The binder, a 120-residue nanobody, covers a long helical surface of the molecular chaperone Skp from Halothiobacillus, where glutamines and charged residues are interspersed with hydrophobic side chains. All structures and effects on binding described here are computational predictions, not measurements.

Target sequence: MSLLVLLFAFVGQASAGSVKVGYVNSVALMEQAPQADMAKQALEQEFSPREQEINDLQQQVQGLQNKLDKDGASMSDAERTKLHQQIDQKMLRIQQKQNDFQDDLNLKKSEALGKLQQTVLQAIKEVAAKNGYELVVSDGVVYAAPTVNITNLVAERLKEMVKAKK

Starting binder sequence: QVQLQESGGGLVQPGGSLRLSCAASGSISDFQNIGWYRQDPGKGRELVALILSNGGTLYAGSVKGRFTISRDNAKNTVYLEMSSLKPEDTAVYYCNAMLQPGSPSFENFWGQGTQVTVSS

Predicted structure:
Amino acid sequence: MSLLVLLFAFVGQASAGSVKVGYVNSVALMEQAPQADMAKQALEQEFSPREQEINDLQQQVQGLQNKLDKDGASMSDAERTKLHQQIDQKMLRIQQKQNDFQDDLNLKKSEALGKLQQTVLQAIKEVAAKNGYELVVSDGVVYAAPTVNITNLVAERLKEMVKAKK
Amino acid sequence: QVQLQESGGGLVQPGGSLRLSCAASGSISDFQNIGWYRQDPGKGRELVALILSNGGTLYAGSVKGRFTISRDNAKNTVYLEMSSLKPEDTAVYYCNAMLQPGSPSFENFWGQGTQVTVSS
Repeated sequence: MSLLVLLFAFVGQASAGSVKVGYVNSVALMEQAPQADMAKQALEQEFSPREQEINDLQQQVQGLQNKLDKDGASMSDAERTKLHQQIDQKMLRIQQKQNDFQDDLNLKKSEALGKLQQTVLQAIKEVAAKNGYELVVSDGVVYAAPTVNITNLVAERLKEMVKAKK
Repeated sequence: QVQLQESGGGLVQPGGSLRLSCAASGSISDFQNIGWYRQDPGKGRELVALILSNGGTLYAGSVKGRFTISRDNAKNTVYLEMSSLKPEDTAVYYCNAMLQPGSPSFENFWGQGTQVTVSS
């Protein structure tokens, strides 16, 4: 009885054409990207006037409450009632504007973050395609040698993308 | 980055008192506008009391004279002292801080809320 033993120990060669892997530091990219500064400026342009409007209403209410506190005992009942009604109406307006500000700011921040992430991903894909990277990793990396770190290449591409816009 | 944590809510009888606390993980001297809102399910948040950037305080008409807002910068805490509580004061109470200096602009922080229930 001949024993036929087919042992193909194919430990394939690990280095056949090695996979080109890149690393990006996502935190550093978000800090360096000019698109992040542009998003901050756009938020300031929309929300700074809305903040000032809320602050102005708050100061108006403070003035009315101070008048009640100082002069209320010497006012007629009609005058006190009018001030209370003005305060209540402006407090409701502050409440409404503050809630709208919160909701709109949350939405606009989420939209800006999504656009920045999409733009960073596009820059990563373009750098990878140009330089032959087959895999690019970011989060959860304990160690990456400087030779695989493409964060600065991607950061430069992000700067070029700003200049290319209309 | 900045966290707000409310405490001091609970069940109380009408006419009772509670003190709510809002502890901040950062320095509250950096907040320009901090206060209390309350909310019933399915409704928008109702403004209850604010401490303004100039140090003044505001109150909703429904709580003026019964509630007092204050701050202790050394403890990084804002308080709402509530007295003469009514069933209509029943809500989840949220601490809110707006306008923190630095980046990013327009930082807006909310706590997780504390339930206040006033039952007869």

Residues are numbered sequentially along each chain, not by an antibody scheme. Each mutant is made from, and compared with, the reference, meaning the best design so far.

## Mutant 1

The starting binder is modified by L58D, and its predicted affinity for the target falls sharply. In the reference, L58 of CDR2 packs against target Q58, V61, Q62 and M91. The mutant cannot be placed reliably, so its contacts are unknown. A short, charged aspartate probably suits this partly hydrophobic patch poorly, being costly to strip of water.

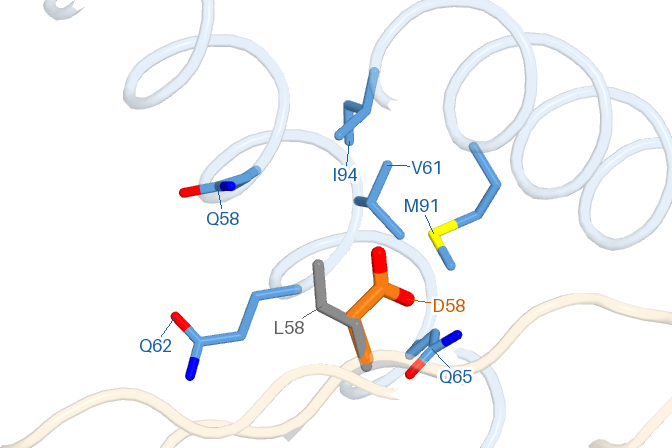
L58D, laid onto the earlier pose, beside target Q58, V61, Q62 and M91, with the old side chain gray, the new one orange and target residues blue. Each close-up shows one of several predicted models, with close polar atoms joined by dashes; a bond that most other predictions lack is treated as absent in the text.

## Mutant 2

With N33Q/Y59I/E107F, the modelled hold on the target loosens. In the reference, N33 of CDR1 hydrogen-bonds to target Q58, the backbone of Y59 in CDR2 bonds to target Q65, and E107 of CDR3 only grazes target K109. The mutant's pose is too uncertain to show what replaces these contacts or which mutation is responsible.

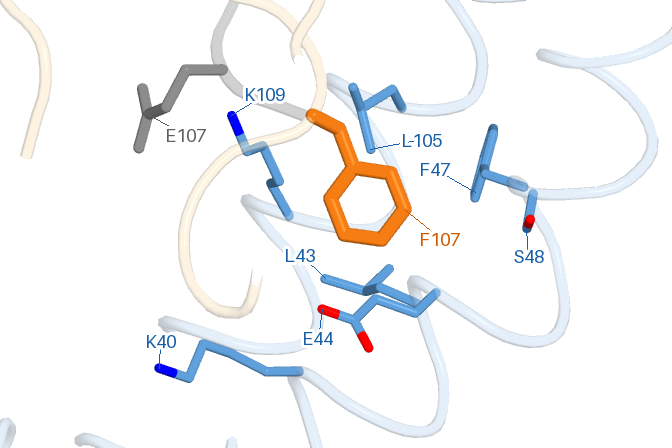
E107F with target E44, F47, L105 and K109.

## Mutant 3

With E107S, predicted binding improves. In place of the glutamate's marginal contact with target K109, the backbone of S107 hydrogen-bonds to target E51. A small, neutral residue may let CDR3 approach this carboxylate more easily. Binder Q32 also gains packing on target N55, and M98 moves from target F101 to I54, although F106 loses some packing. This mutant becomes the reference.

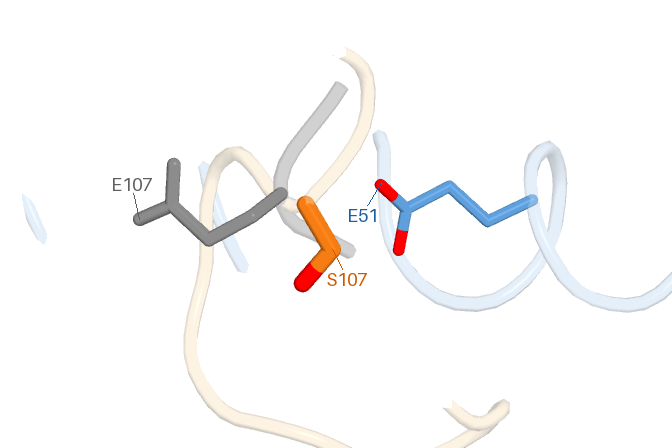
E107S near target E51, with the old binder laid onto the new pose.

## Mutant 4

The binder receives Q100R/P104L/S105D, all in CDR3, and its computed affinity rises. R100 forms a salt bridge with target E51, where glutamine had no stable contact. Whereas proline only brushed target E44, L104 packs on K40, L43 and E44, and its backbone bonds to target K109. D105 exchanges the serine's hydrogen bonding to target E44 for a salt bridge with K109.

Complementary charges and added nonpolar contact plausibly both help, but the mutations are not separated and the pose shifts. All three are carried into the new reference.

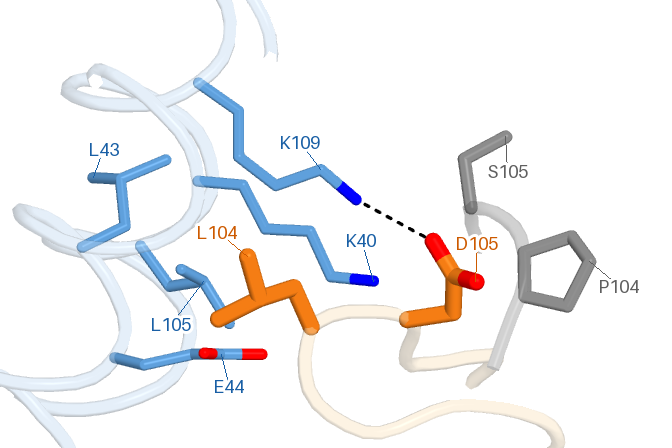
P104L and S105D with target K40, L43, E44 and K109, the old binder laid onto the new pose.

## Mutant 5

With L50N/D105W/N108Y, the predicted hold loosens greatly. N50 in CDR2 hydrogen-bonds to target Q58, whereas leucine merely grazed target Q98. W105 packs on target K40, L43, K109 and A112 but gives up the salt bridge, and Y108 replaces a hydrogen bond to target Q102 with packing. The pose shifts, separating binder L58 from target M91. The new aromatic contacts apparently do not repay these losses.

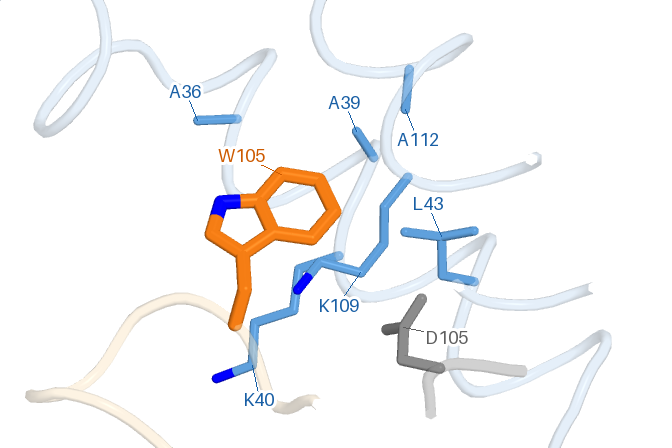
D105W among target K40, L43, K109 and A112, with the old binder laid onto the new pose.

## Mutant 6

With N33S/T57S/L58S, modelled binding weakens. S33 gains a hydrogen bond to target Q58, which asparagine only grazed in the reference. In the shifted pose, however, the backbones of binder residues 57 and 59 no longer bond to target Q65. S58 keeps only target M91 of the leucine's packing partners, suggesting that serine is too small and polar for the patch, though the mutation is not isolated.

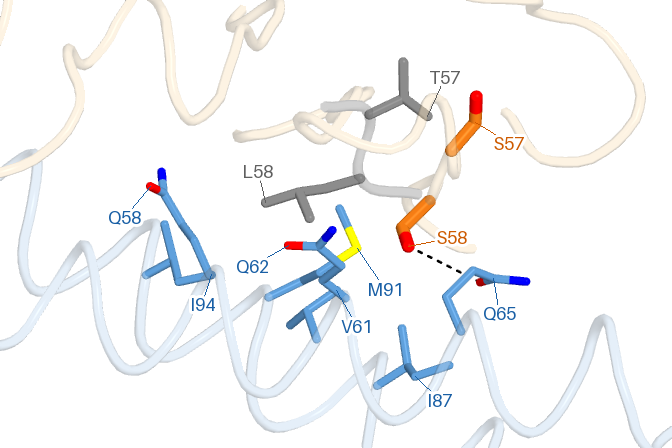
L58S and T57S beside target V61, Q62, Q65 and M91.

## Mutant 7

The binder is altered by L104I, and its predicted affinity falls. Isoleucine retains the leucine's contacts and adds packing on target L105. Nearby, however, binder R100 and D105 lose their salt bridges, and S103 loses its hydrogen bond to target E44. Branching next to the backbone may distort CDR3 enough to misalign these polar partners.

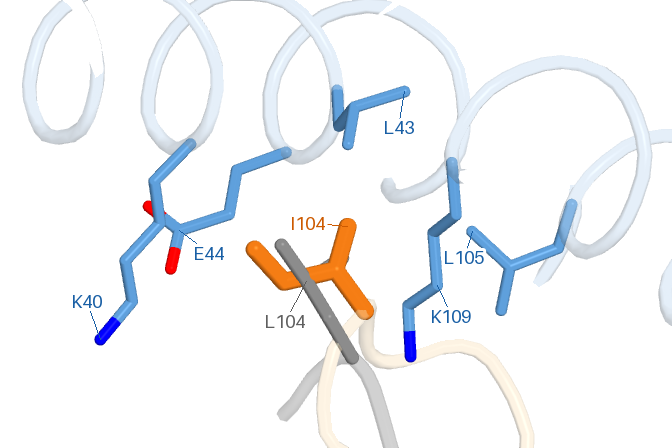
L104I with target K40, L43, E44, L105 and K109.

## Mutant 8

With L58A/S103V/L104I, the computed hold loosens. A58 scarcely reaches target V61 and M91, V103 loses the serine's hydrogen bond to target E44, and I104 only skims target K40 and E44. The pose shifts, with binder N33 gaining contacts while CDR2 loses its backbone bonds to target Q65. Both CDR2 and CDR3 are affected, so no single cause can be assigned.

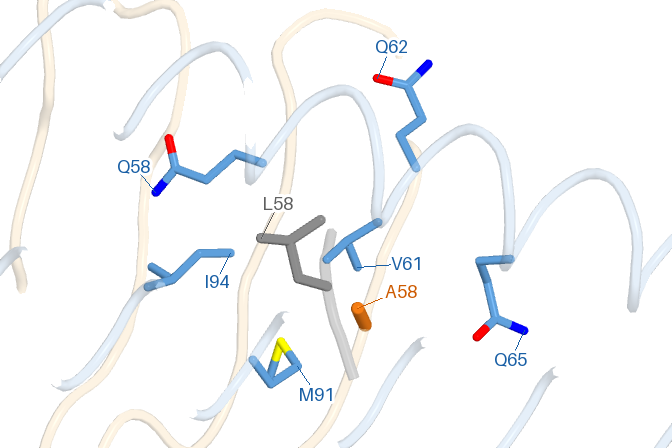
L58A beside target Q58, V61, Q62 and M91.

## Mutant 9

With L58G/L104F/D105G, predicted binding weakens. G58 keeps only a faint contact with target M91, F104 finds no lasting partner in the shifted pose, and G105 cannot bridge to target K109. The glycines remove interacting side chains and may make the loops more flexible. Greater hydrophobic bulk at binder position 104 does not by itself ensure packing.

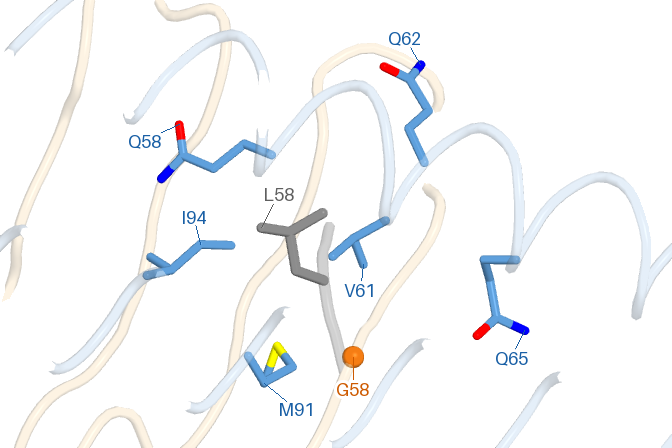
L58G beside target Q58, V61, Q62 and M91.

## Mutant 10

The binder takes G56S/S103G, and its modelled affinity falls. S56 in CDR2 turns a glancing contact with target Q62 into a hydrogen bond. G103, however, loses the bond to target E44, and the salt bridge from binder D105 to target K109 also disappears. Disruption of CDR3 may outweigh the gain in CDR2.

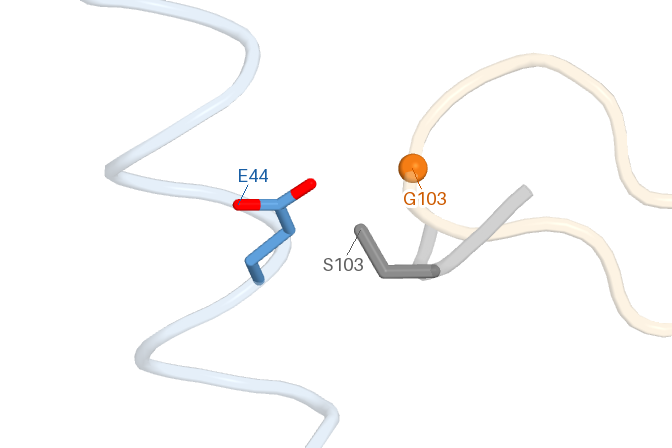
S103G near target E44, with the old binder laid onto the new pose.

## Mutant 11

With Y59F/N108S, the predicted hold loosens. F59 preserves the backbone bond to target Q65, which needs no tyrosine hydroxyl. The shorter S108 loses the asparagine's hydrogen bond to target Q102, and the polar contacts of binder R100, S103 and D105 vanish, as in mutant 7. The losses point to CDR3, although an effect of Y59F cannot be excluded.

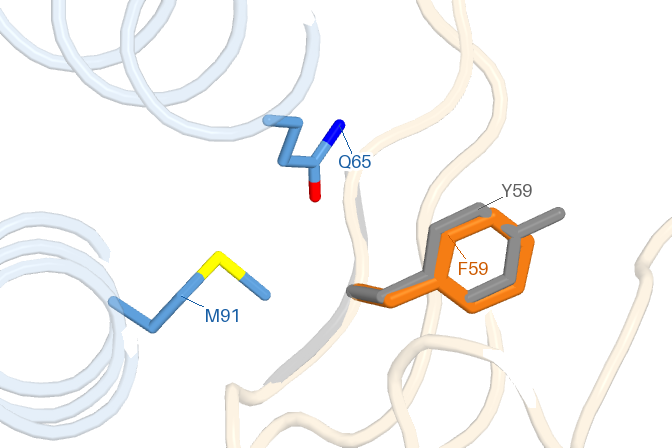
Y59F with target Q65 and M91.

## Mutant 12

With G56I/N108P, computed binding improves. I56 packs on target Q62, which glycine hardly reached. P108 gives up the hydrogen bond to target Q102 and makes no stable contact, so that bond is dispensable here. The pose shifts: binder Q32 now hydrogen-bonds to target N55 and Q58, and N33 to target Q98, while S103 releases target E44.

Isoleucine offers a nonpolar surface to the glutamine's methylene groups, and proline may restrain CDR3, but neither is tested alone. Both enter the new reference.

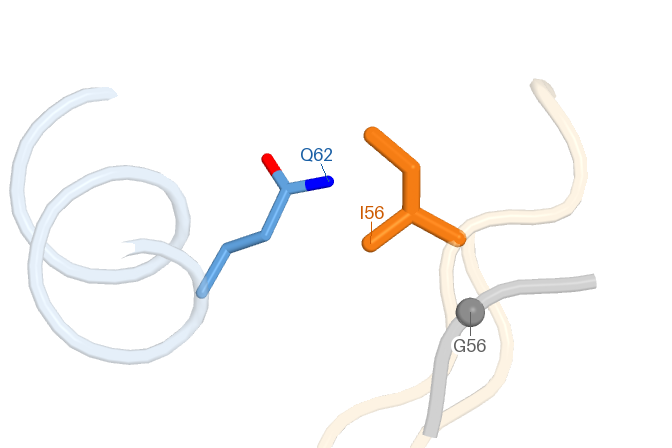
G56I beside target Q62.

## Mutant 13

The binder is modified by I56G/M98F/P108N, and its predicted affinity falls. G56 loses the packing on target Q62, while N108 regains contact with target Q102. F98 in CDR3 keeps the methionine's packing on target I54, Q98 and F101, but not Q102. The pose shifts, and binder Q32 loses its bonds to target N55 and Q58. Because the mutations of mutant 12 are also reversed, the effect of M98F is unresolved.

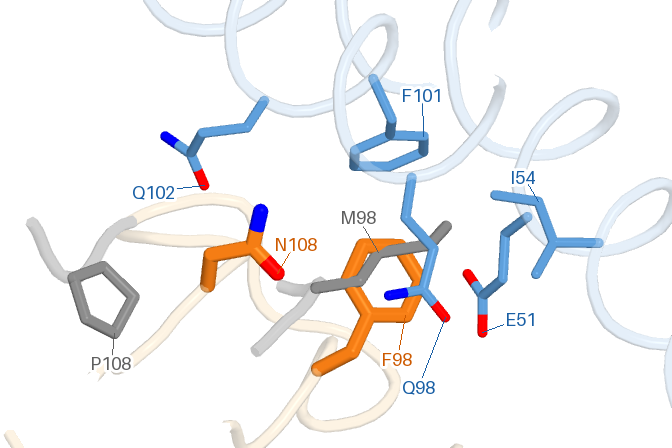
M98F and P108N with target I54, Q98, F101 and Q102.

## Mutant 14

With Y59R/R100N/L104Q, the modelled hold loosens markedly. R59 keeps the backbone bond to target Q65 and adds a salt bridge with target D69. N100 has no steady partner, but the arginine's contacts are already marginal in this reference. Q104 bonds through its backbone to target K109 and forfeits the leucine's packing on target A36, K40 and L113. This lost nonpolar contact is a plausible cause, alongside the loss of binder Q32's hydrogen bonds.

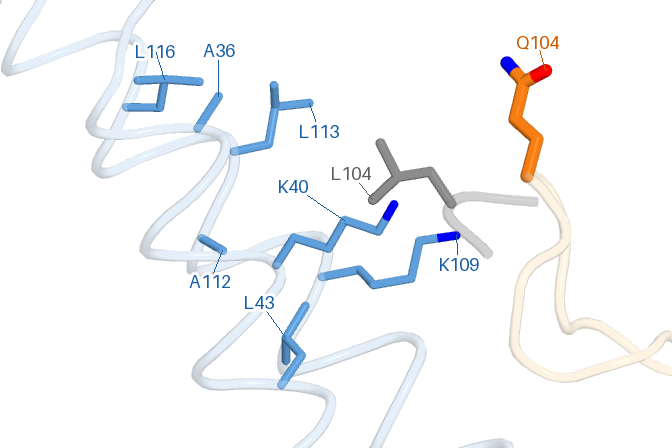
L104Q among target A36, K40, K109 and L113.

## Mutant 15

With S103A, predicted binding weakens greatly. The backbone bond from this residue to target K109 survives, so its direct contacts do not explain the result. Elsewhere, binder L104 loses packing on target K40, M98 leaves target Q102, and Q32 trades target Q58 for E51. The serine hydroxyl may help shape CDR3, which would fit the results with valine and glycine.

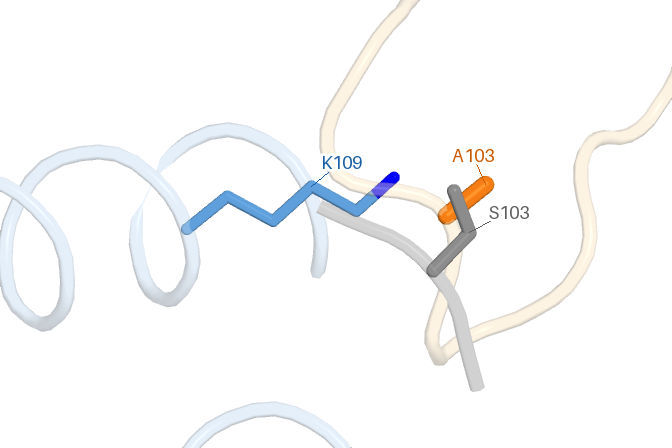
S103A beside target K109.

## Final design and target preferences

The best design is mutant 12, which carries G56I/Q100R/P104L/S105D/E107S/N108P. Its interface is modelled with confidence, and its predicted binding is far better than that of the starting binder.

Final binder sequence: QVQLQESGGGLVQPGGSLRLSCAASGSISDFQNIGWYRQDPGKGRELVALILSNGITLYAGSVKGRFTISRDNAKNTVYLEMSSLKPEDTAVYYCNAMLRPGSLDFSPFWGQGTQVTVSS

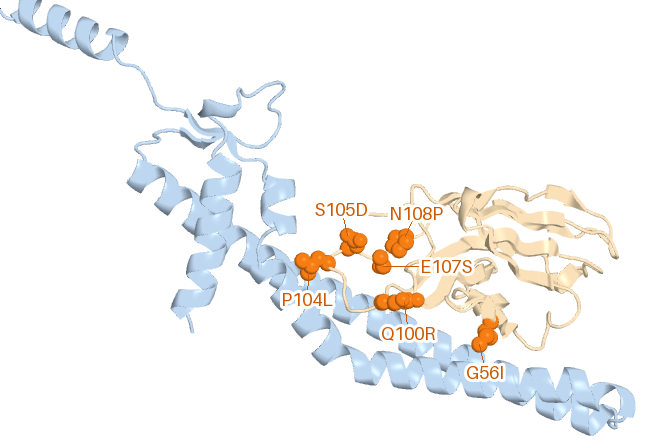
The final complex, with the target pale blue, the binder pale orange and side chains that differ from the start as orange spheres.

In CDR2, the predictions favor a sizeable aliphatic side chain at binder position 58, against target V61, M91 and the neighboring glutamines. Aspartate is strongly disfavored there, and every mutant with serine, alanine or glycine fares worse. I56 adds packing on target Q62, while the backbones of T57 and Y59 engage target Q65. Outside CDR2, the polar Q32 and N33 bond to target N55, Q58 and Q98, and framework Y37 and L47 pack on target Q95.

In CDR3, the models favor nonpolar side chains on the target's hydrophobic patches: M98 on target I54 and F101, P101 on target F47 and L105, and L104 and F106 on target L113. Single mutations support serine over alanine at binder position 103, leucine over isoleucine at 104, and serine over glutamate at 107. R100, D105 and P108 are supported only in combination, and the salt bridges of the first two do not persist in the final pose. Overall, the predictions argue against sacrificing leucine packing or disturbing CDR3 for the sake of a new hydrogen bond, salt bridge or aromatic contact.